An isoleucine on a strand near the start of the chain marked the site on this target, a SAM domain-containing protein from Mycenaceae. The site ran from that strand and its neighbouring loop across adjacent helices. The binder was a nanobody, numbered here sequentially. All structures and effects on binding came from prediction, with none measured in a laboratory.

Target sequence: MSSQSAARSISIAGKTIPVPVLTVEKFCTEYALGEEIQKLLEDAKFQSAGALLEVAEGDLEKAGFKLGQIAELKRALREFLAPELAK

Starting nanobody: QVQLQESGGGLVQAGGSLRLSCAASGRTSSIKAYGWFRKAPGKEREFVAAIFNFIGVAYYADSVKGRFAFSRDNAKNTVYLQMNSLKPEDTAVYYCVADRSLYTTDDESEDVDYWGQGTQVTVSS

Each step changed the reference, meaning the best nanobody so far.

## Step 1: position 57

The sequence containing serine in place of Val57 was predicted to bind more tightly and became the reference. In the binder's CDR2 loop, valine had rested against target Arg78 and Leu85, which serine only grazed. Binder Ile55 meanwhile reached target Leu53. The smaller side chain may have let the loop settle, though the contacts gave no clear explanation.

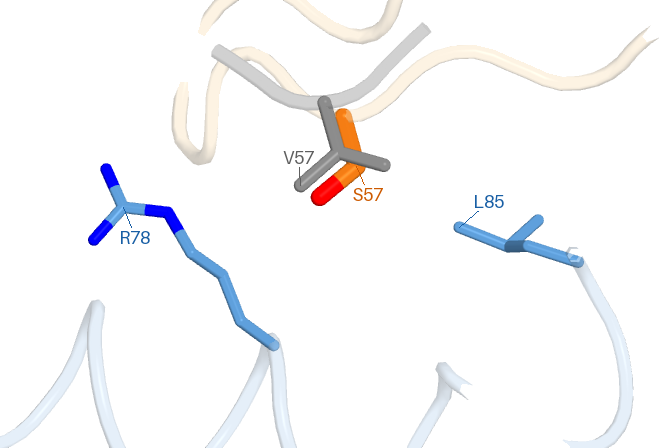
Serine in place of Val57 beside Arg78 and Leu85, with the old side chain gray, the new one orange and target residues blue. Only one of the repeated predictions is pictured each time, with dashes for its possible hydrogen bonds; the text goes by what most predictions agree on, which may be fewer bonds.

## Step 2: positions 33, 52 and 59

With phenylalanine in place of Ala33, serine in place of Phe52 and lysine in place of Tyr59, the binder was expected to bind far worse. Phe52 had covered target Ile10, Ile12 and Leu85, whereas serine made no lasting contact. The other new residues kept their predecessors' partners, so uncovering this hydrophobic patch was a plausible cause.

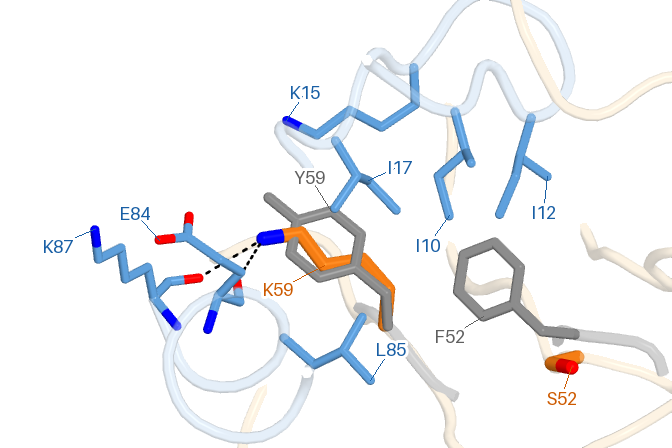
Lysine in place of Tyr59 and serine in place of Phe52, near target Ile10, Ile12, Lys15, Ile17 and Leu85.

## Step 3: positions 35, 54 and 59

Isoleucine in place of Gly35, alanine in place of Phe54 and tryptophan in place of Tyr59 were examined together, and predicted binding was greatly diminished. No reliable complex emerged. Binder Phe54 had lain against target Val55, Leu60, Lys74 and Leu77. Losing that ring, or crowding at the enlarged positions, could have been responsible.

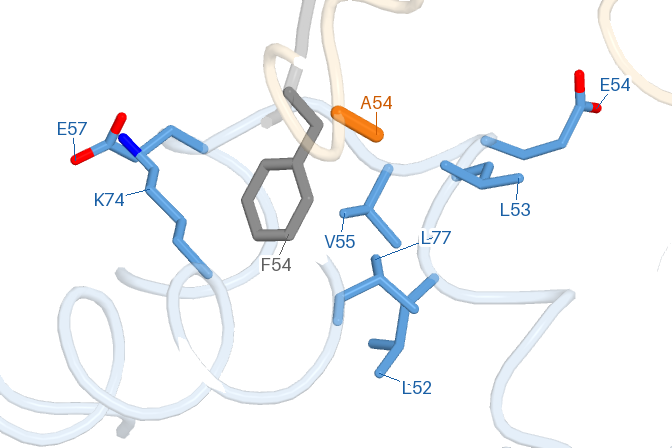
Alanine in place of Phe54, laid onto the earlier pose near target Val55, Lys74 and Leu77.

## Step 4: positions 54, 99 and 103

As for aspartate in place of Phe54, tyrosine in place of Asp99 and arginine in place of Tyr103, modelled binding suffered badly. The binder shifted, and Asp54 scarcely met the largely hydrophobic surface the ring had occupied. In CDR3, Tyr99 lacked aspartate's hydrogen bond to the target's Ala13 backbone. Arg103 traded broad packing for a backbone bond to target Ser11.

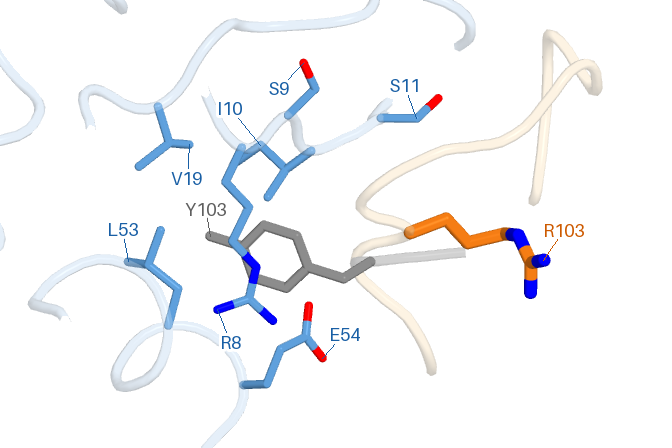
Arginine in place of Tyr103, near target Arg8, Ile10, Ser11 and Glu54.

## Step 5: positions 35, 57 and 103

The sequence containing threonine in place of Gly35, asparagine in place of Ser57 and tryptophan in place of Tyr103 was predicted to bind much more loosely. Yet each added packing: Thr35 on target Ala13, Asn57 on target Arg78 and Leu85, and Trp103 on target Val19 and Leu53. The hydrogen bond from position 103 moved from target Gly50 to Glu54, and binder Ala33 left target Ile12. The contacts did not account for so large a loss.

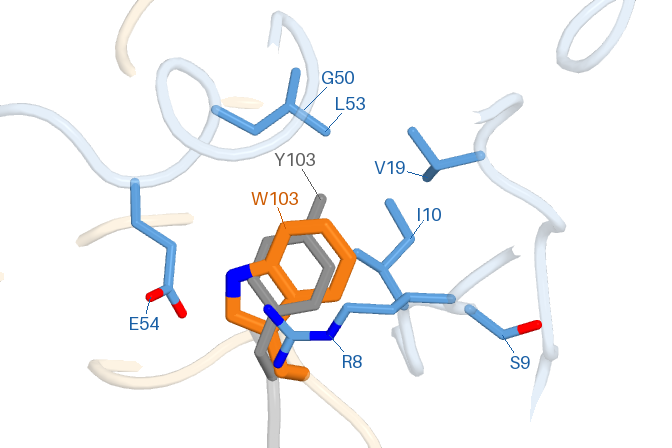
Tryptophan in place of Tyr103, near target Val19, Gly50, Leu53 and Glu54.

## Step 6: positions 54, 99 and 103

Given leucine in place of Phe54, asparagine in place of Asp99 and phenylalanine in place of Tyr103, the binder was expected to bind about equally well, so the reference stayed. Leu54 exchanged the ring's partners for target Glu57. The hydrogen bonds to the target's Ala13 and Gly50 backbones disappeared, while Phe103 formed one through its backbone to target Glu54. None of the lost contacts seemed indispensable.

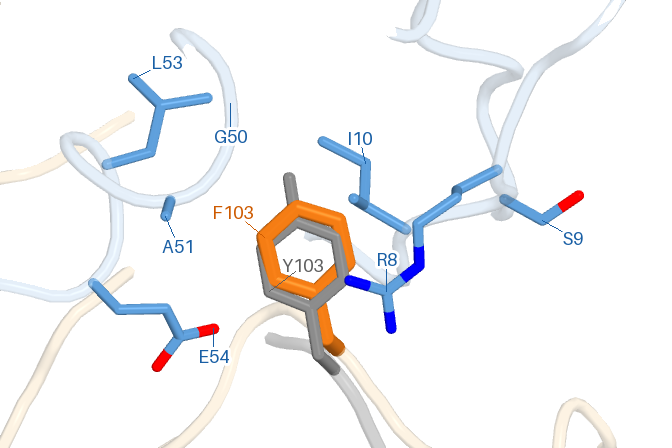
Phenylalanine in place of Tyr103, near target Arg8, Ile10, Gly50 and Glu54.

## Step 7: position 103

Arginine in place of Tyr103 was examined alone, and predicted binding was essentially unaffected. Tyrosine's packing on target Arg8, Ser9, Ile10, Gly50 and Glu54 gave way to a positive charge near Arg8. The ring apparently contributed little overall, which suggested that the loss in step 4 had involved the other changes. The reference kept tyrosine.

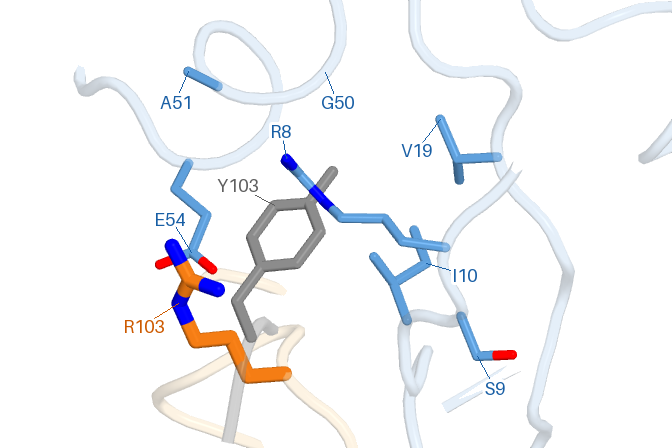
Arginine in place of Tyr103, near target Arg8, Ser9, Ile10 and Gly50.

## Step 8: position 52

On the matter of glutamate in place of Phe52, computed binding suffered severely. Glutamate touched target Ile12 but lost Ile10 and Leu85, and the binder moved. Burying a carboxylate among aliphatic side chains costs hydration without supplying a partner, which probably explained the result and fitted the earlier serine variant.

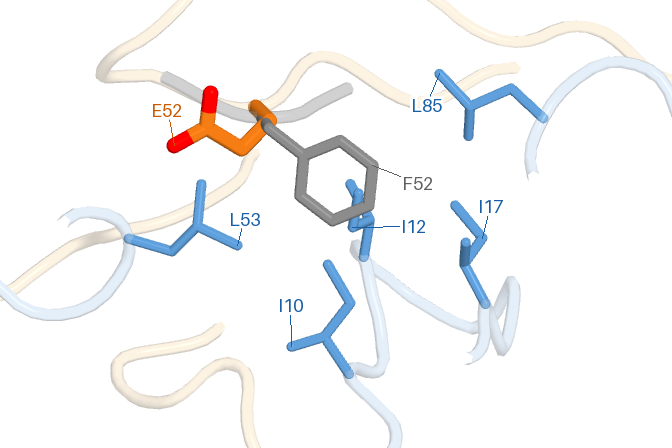
Glutamate in place of Phe52, near target Ile10, Ile12 and Leu85.

## Step 9: positions 55, 101 and 102

The sequence containing threonine in place of Ile55, threonine in place of Ser101 and isoleucine in place of Leu102 was predicted to bind far more loosely. Thr55 held target Leu77 and Arg78 but lost Leu53, and Thr101 remained peripheral. Ile102 lost leucine's packing on target Glu54 and its backbone bond to Ser11, which now bonded to binder Tyr103. Poorer hydrophobic cover may have mattered, but no change was isolated.

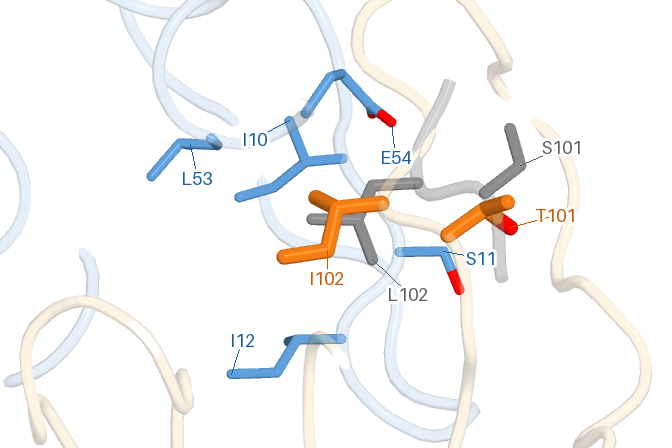
Isoleucine in place of Leu102 and threonine in place of Ser101, near target Ile10, Ser11, Leu53 and Glu54.

## Step 10: positions 57, 99 and 101

With arginine in place of Ser57, serine in place of Asp99 and alanine in place of Ser101, the binder was expected to bind about as well, and the reference stood. Arg57 added packing on target Arg78 and Leu85, perhaps offset by repulsion from Arg78. Binder Asp113 took over the hydrogen bond to target Ala13 that Ser99 lacked. Ala101, like serine, only brushed the target.

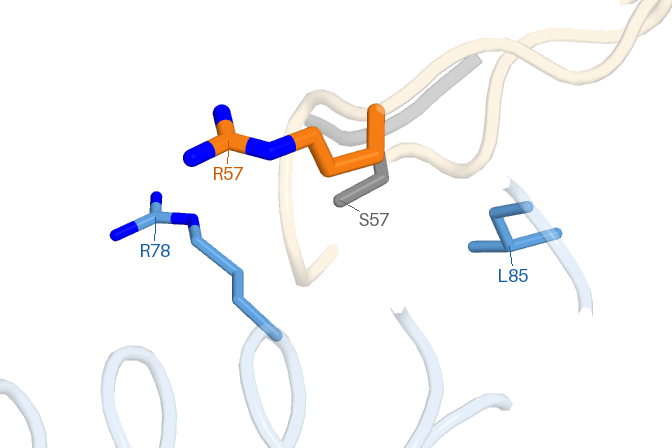
Arginine in place of Ser57, beside target Arg78 and Leu85.

## Step 11: positions 54, 99 and 109

Leucine in place of Phe54, asparagine in place of Asp99 and aspartate in place of Ser109 were examined next. Predicted binding was enhanced, and all three entered the reference. Leu54 again met target Glu57. Asn99 bonded to the target's Ser11 backbone, leaving Ala13 to binder Asp113, while position 109 made no steady contact before or after. Step 6 had shared the first two changes, so retaining Tyr103 or adding Asp109 may have made the difference.

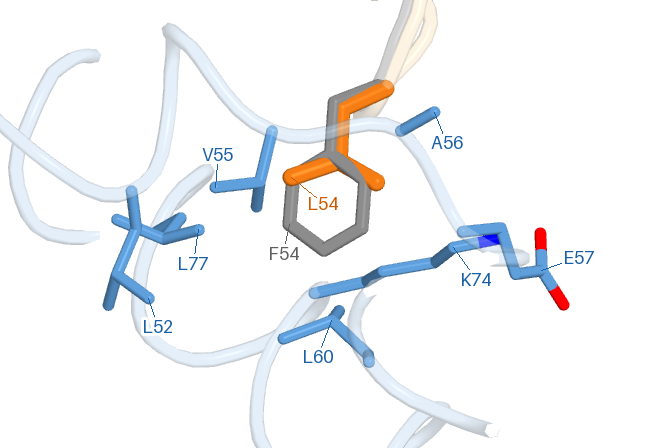
Leucine in place of Phe54, near target Val55, Glu57, Leu60 and Leu77.

## Step 12: positions 54, 101 and 103

As for lysine in place of Leu54, arginine in place of Ser101 and asparagine in place of Tyr103, modelled binding suffered greatly. No dependable pose was found. The changes added long, charged side chains and removed the ring that had lain on target Arg8, Ile10, Gly50 and Glu54, but their effects could not be separated.

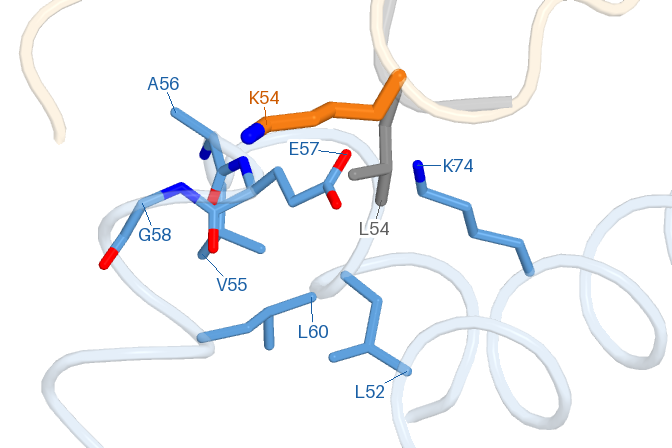
Lysine in place of Leu54, laid onto the earlier pose near target Glu57, Leu60 and Lys74.

## Step 13: positions 54, 57 and 102

The sequence containing tryptophan in place of Leu54, leucine in place of Ser57 and valine in place of Leu102 was predicted to bind much more loosely. Trp54 reached target Leu60, Lys74 and Leu77, and Leu57 lay on target Arg78, Leu81 and Leu85. Val102 lost packing on target Ile12 and Glu54. Binder Ile55, between the enlarged residues, stopped packing on target Lys74 and Arg78, suggesting that CDR2 was crowded.

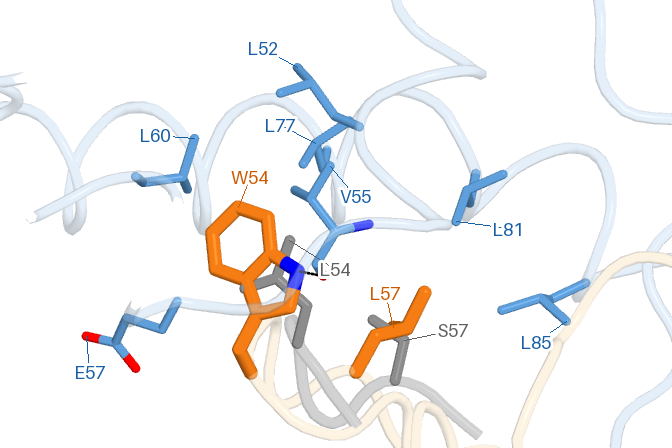
Tryptophan in place of Leu54 and leucine in place of Ser57, near target Leu60, Leu77, Leu81 and Leu85.

## Step 14: positions 52, 103 and 113

Given leucine in place of Phe52, methionine in place of Tyr103 and isoleucine in place of Asp113, the binder was expected to bind about equally well, leaving the reference unchanged. Leu52 kept target Ile10 but released Leu85, and Met103 retained only target Glu54. Ile113 lost the hydrogen bond to target Ala13, which binder Asn99 supplied. Position 52 seemed to need hydrophobicity more than aromaticity.

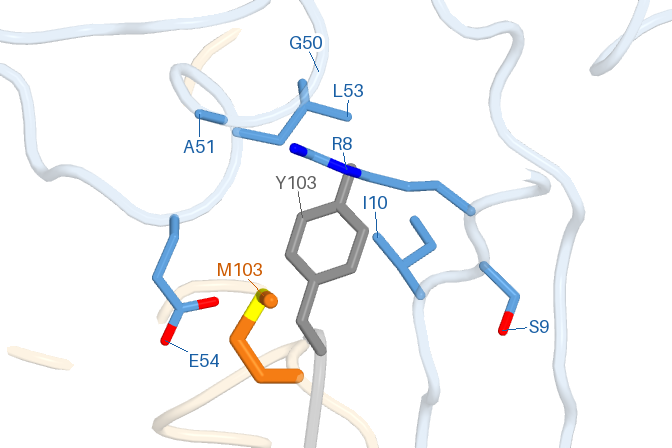
Methionine in place of Tyr103, near target Arg8, Ile10, Gly50 and Glu54.

## Step 15: positions 33, 52 and 102

Leucine in place of Ala33, isoleucine in place of Phe52 and valine in place of Leu102 were examined together. Predicted binding was enhanced, and this became the reference. In CDR1, Leu33 touched target Ile10 as well as Ile12, both of which Val102 vacated while keeping its backbone bonds. Ile52 held target Ile10 but not Leu85, and the binder's framework residues Phe37 and Phe47 reached target Ile12. One larger and two smaller side chains plausibly fitted the strand better as a set.

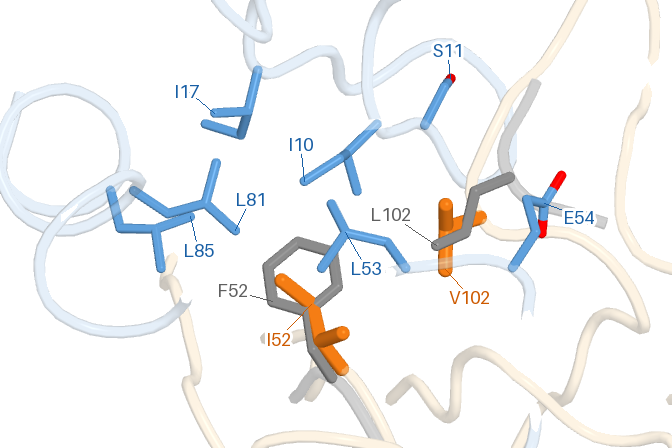
Valine in place of Leu102 and isoleucine in place of Phe52, near target Ile10, Ser11, Leu53 and Glu54.

## Step 16: positions 33, 54 and 102

On the matter of proline in place of Leu33, valine in place of Leu54 and asparagine in place of Val102, computed binding suffered heavily. No trustworthy complex formed. Proline could have distorted the backbone facing target Ile10 and Ile12, valine offered less reach toward target Glu57, and asparagine was a polar substitute beside target Leu53.

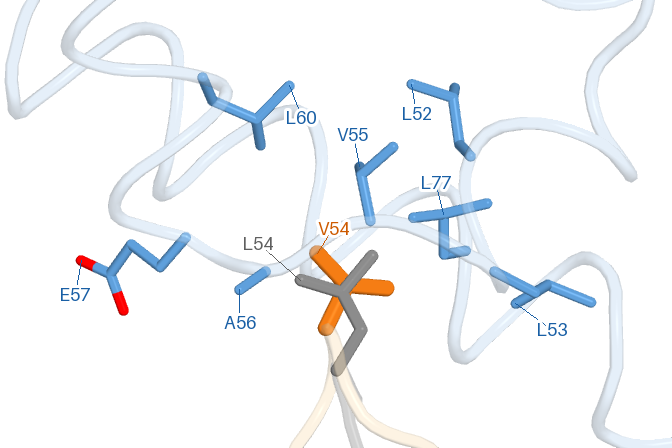
Valine in place of Leu54, near target Val55, Glu57 and Leu60.

## Step 17: positions 55, 59 and 111

The sequence containing tryptophan in place of Ile55, leucine in place of Tyr59 and isoleucine in place of Asp111 was predicted to bind far more loosely. The pose moved, with Trp55 leaving target Arg78 for Glu57 and Leu60. Leu59 kept target Ile17 but exchanged Ile10, Lys15 and Leu85 for Arg78 and Leu81. Ile111 made no lasting contact, so the CDR2 changes were the likelier cause.

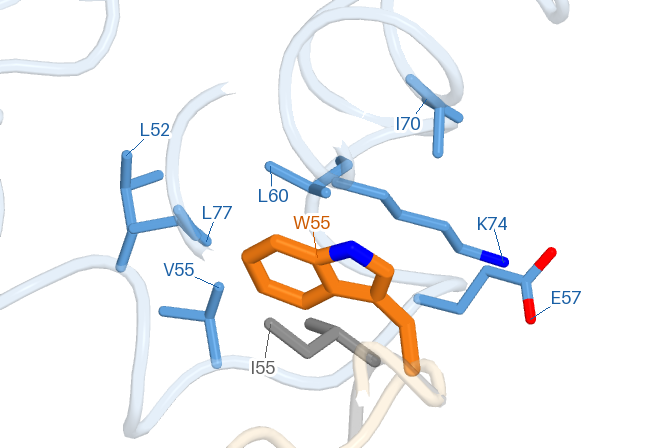
Tryptophan in place of Ile55 near target Glu57, Leu60, Lys74 and Leu77, with the old binder laid onto the new pose.

## Step 18: positions 99, 102 and 103

With serine in place of Asn99, alanine in place of Val102 and phenylalanine in place of Tyr103, the binder was expected to bind about as well, and the reference remained. Ser99 still touched target Ile12, and Phe103 kept most of the ring's packing without the bond to target Gly50. Ala102 preserved the backbone bonds to target Ser11 and Glu54, suggesting that a small side chain sufficed there.

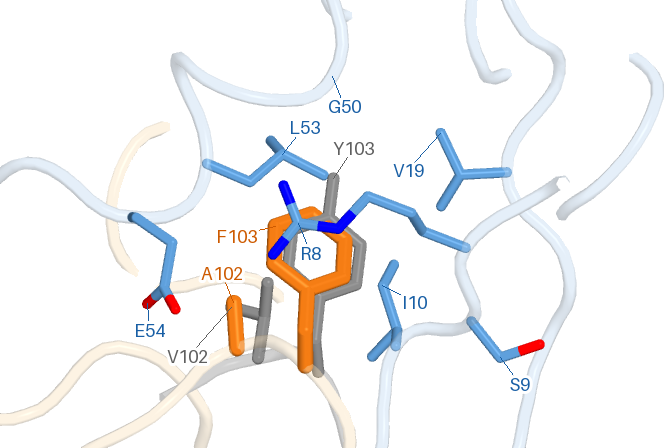
Phenylalanine in place of Tyr103 and alanine in place of Val102, near target Ile10, Gly50, Leu53 and Glu54.

## The resulting design

The best design came from step 15 and carried Leu33, Ile52, Leu54, Ser57, Asn99, Val102 and Asp109. It was predicted to bind far better than the start, with a confidently modelled interface.

Final nanobody: QVQLQESGGGLVQAGGSLRLSCAASGRTSSIKLYGWFRKAPGKEREFVAAIINLIGSAYYADSVKGRFAFSRDNAKNTVYLQMNSLKPEDTAVYYCVANRSVYTTDDEDEDVDYWGQGTQVTVSS

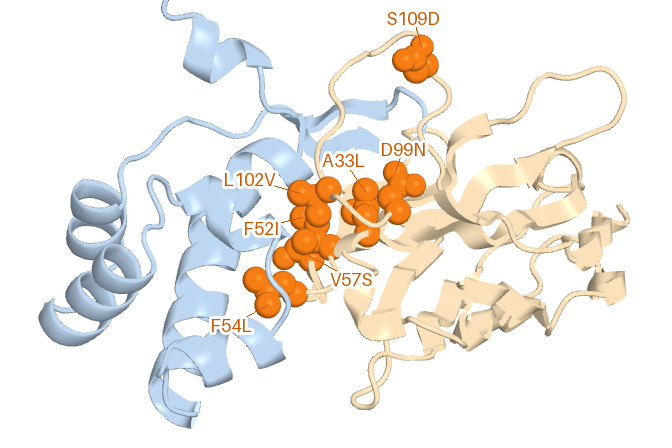
The whole final complex, with the target pale blue, the binder pale orange and side chains differing from the start as orange spheres.

The predictions favored hydrophobic cover for target Ile10 and Ile12, supplied by binder Leu33, Phe37, Phe47 and Ile52. Position 52 accepted phenylalanine, leucine or isoleucine, and glutamate there was the clearest change to avoid. In CDR3, they favored a small nonpolar residue at 102, with its backbone bonded to target Ser11 and Glu54. Position 103 was tolerant despite its broad contacts, and 99 accepted small polar residues.

In CDR2, the predictions favored leucine or phenylalanine at 54, serine over valine at 57, Ile55 against target Leu77 and Arg78, and Tyr59 across target Lys15, Ile17 and Leu85. They disfavored replacing Ile55, Tyr59 or Gly35, or placing charge or tryptophan at 54, although those changes were only seen in combinations. Added contact alone was a poor guide to predicted binding.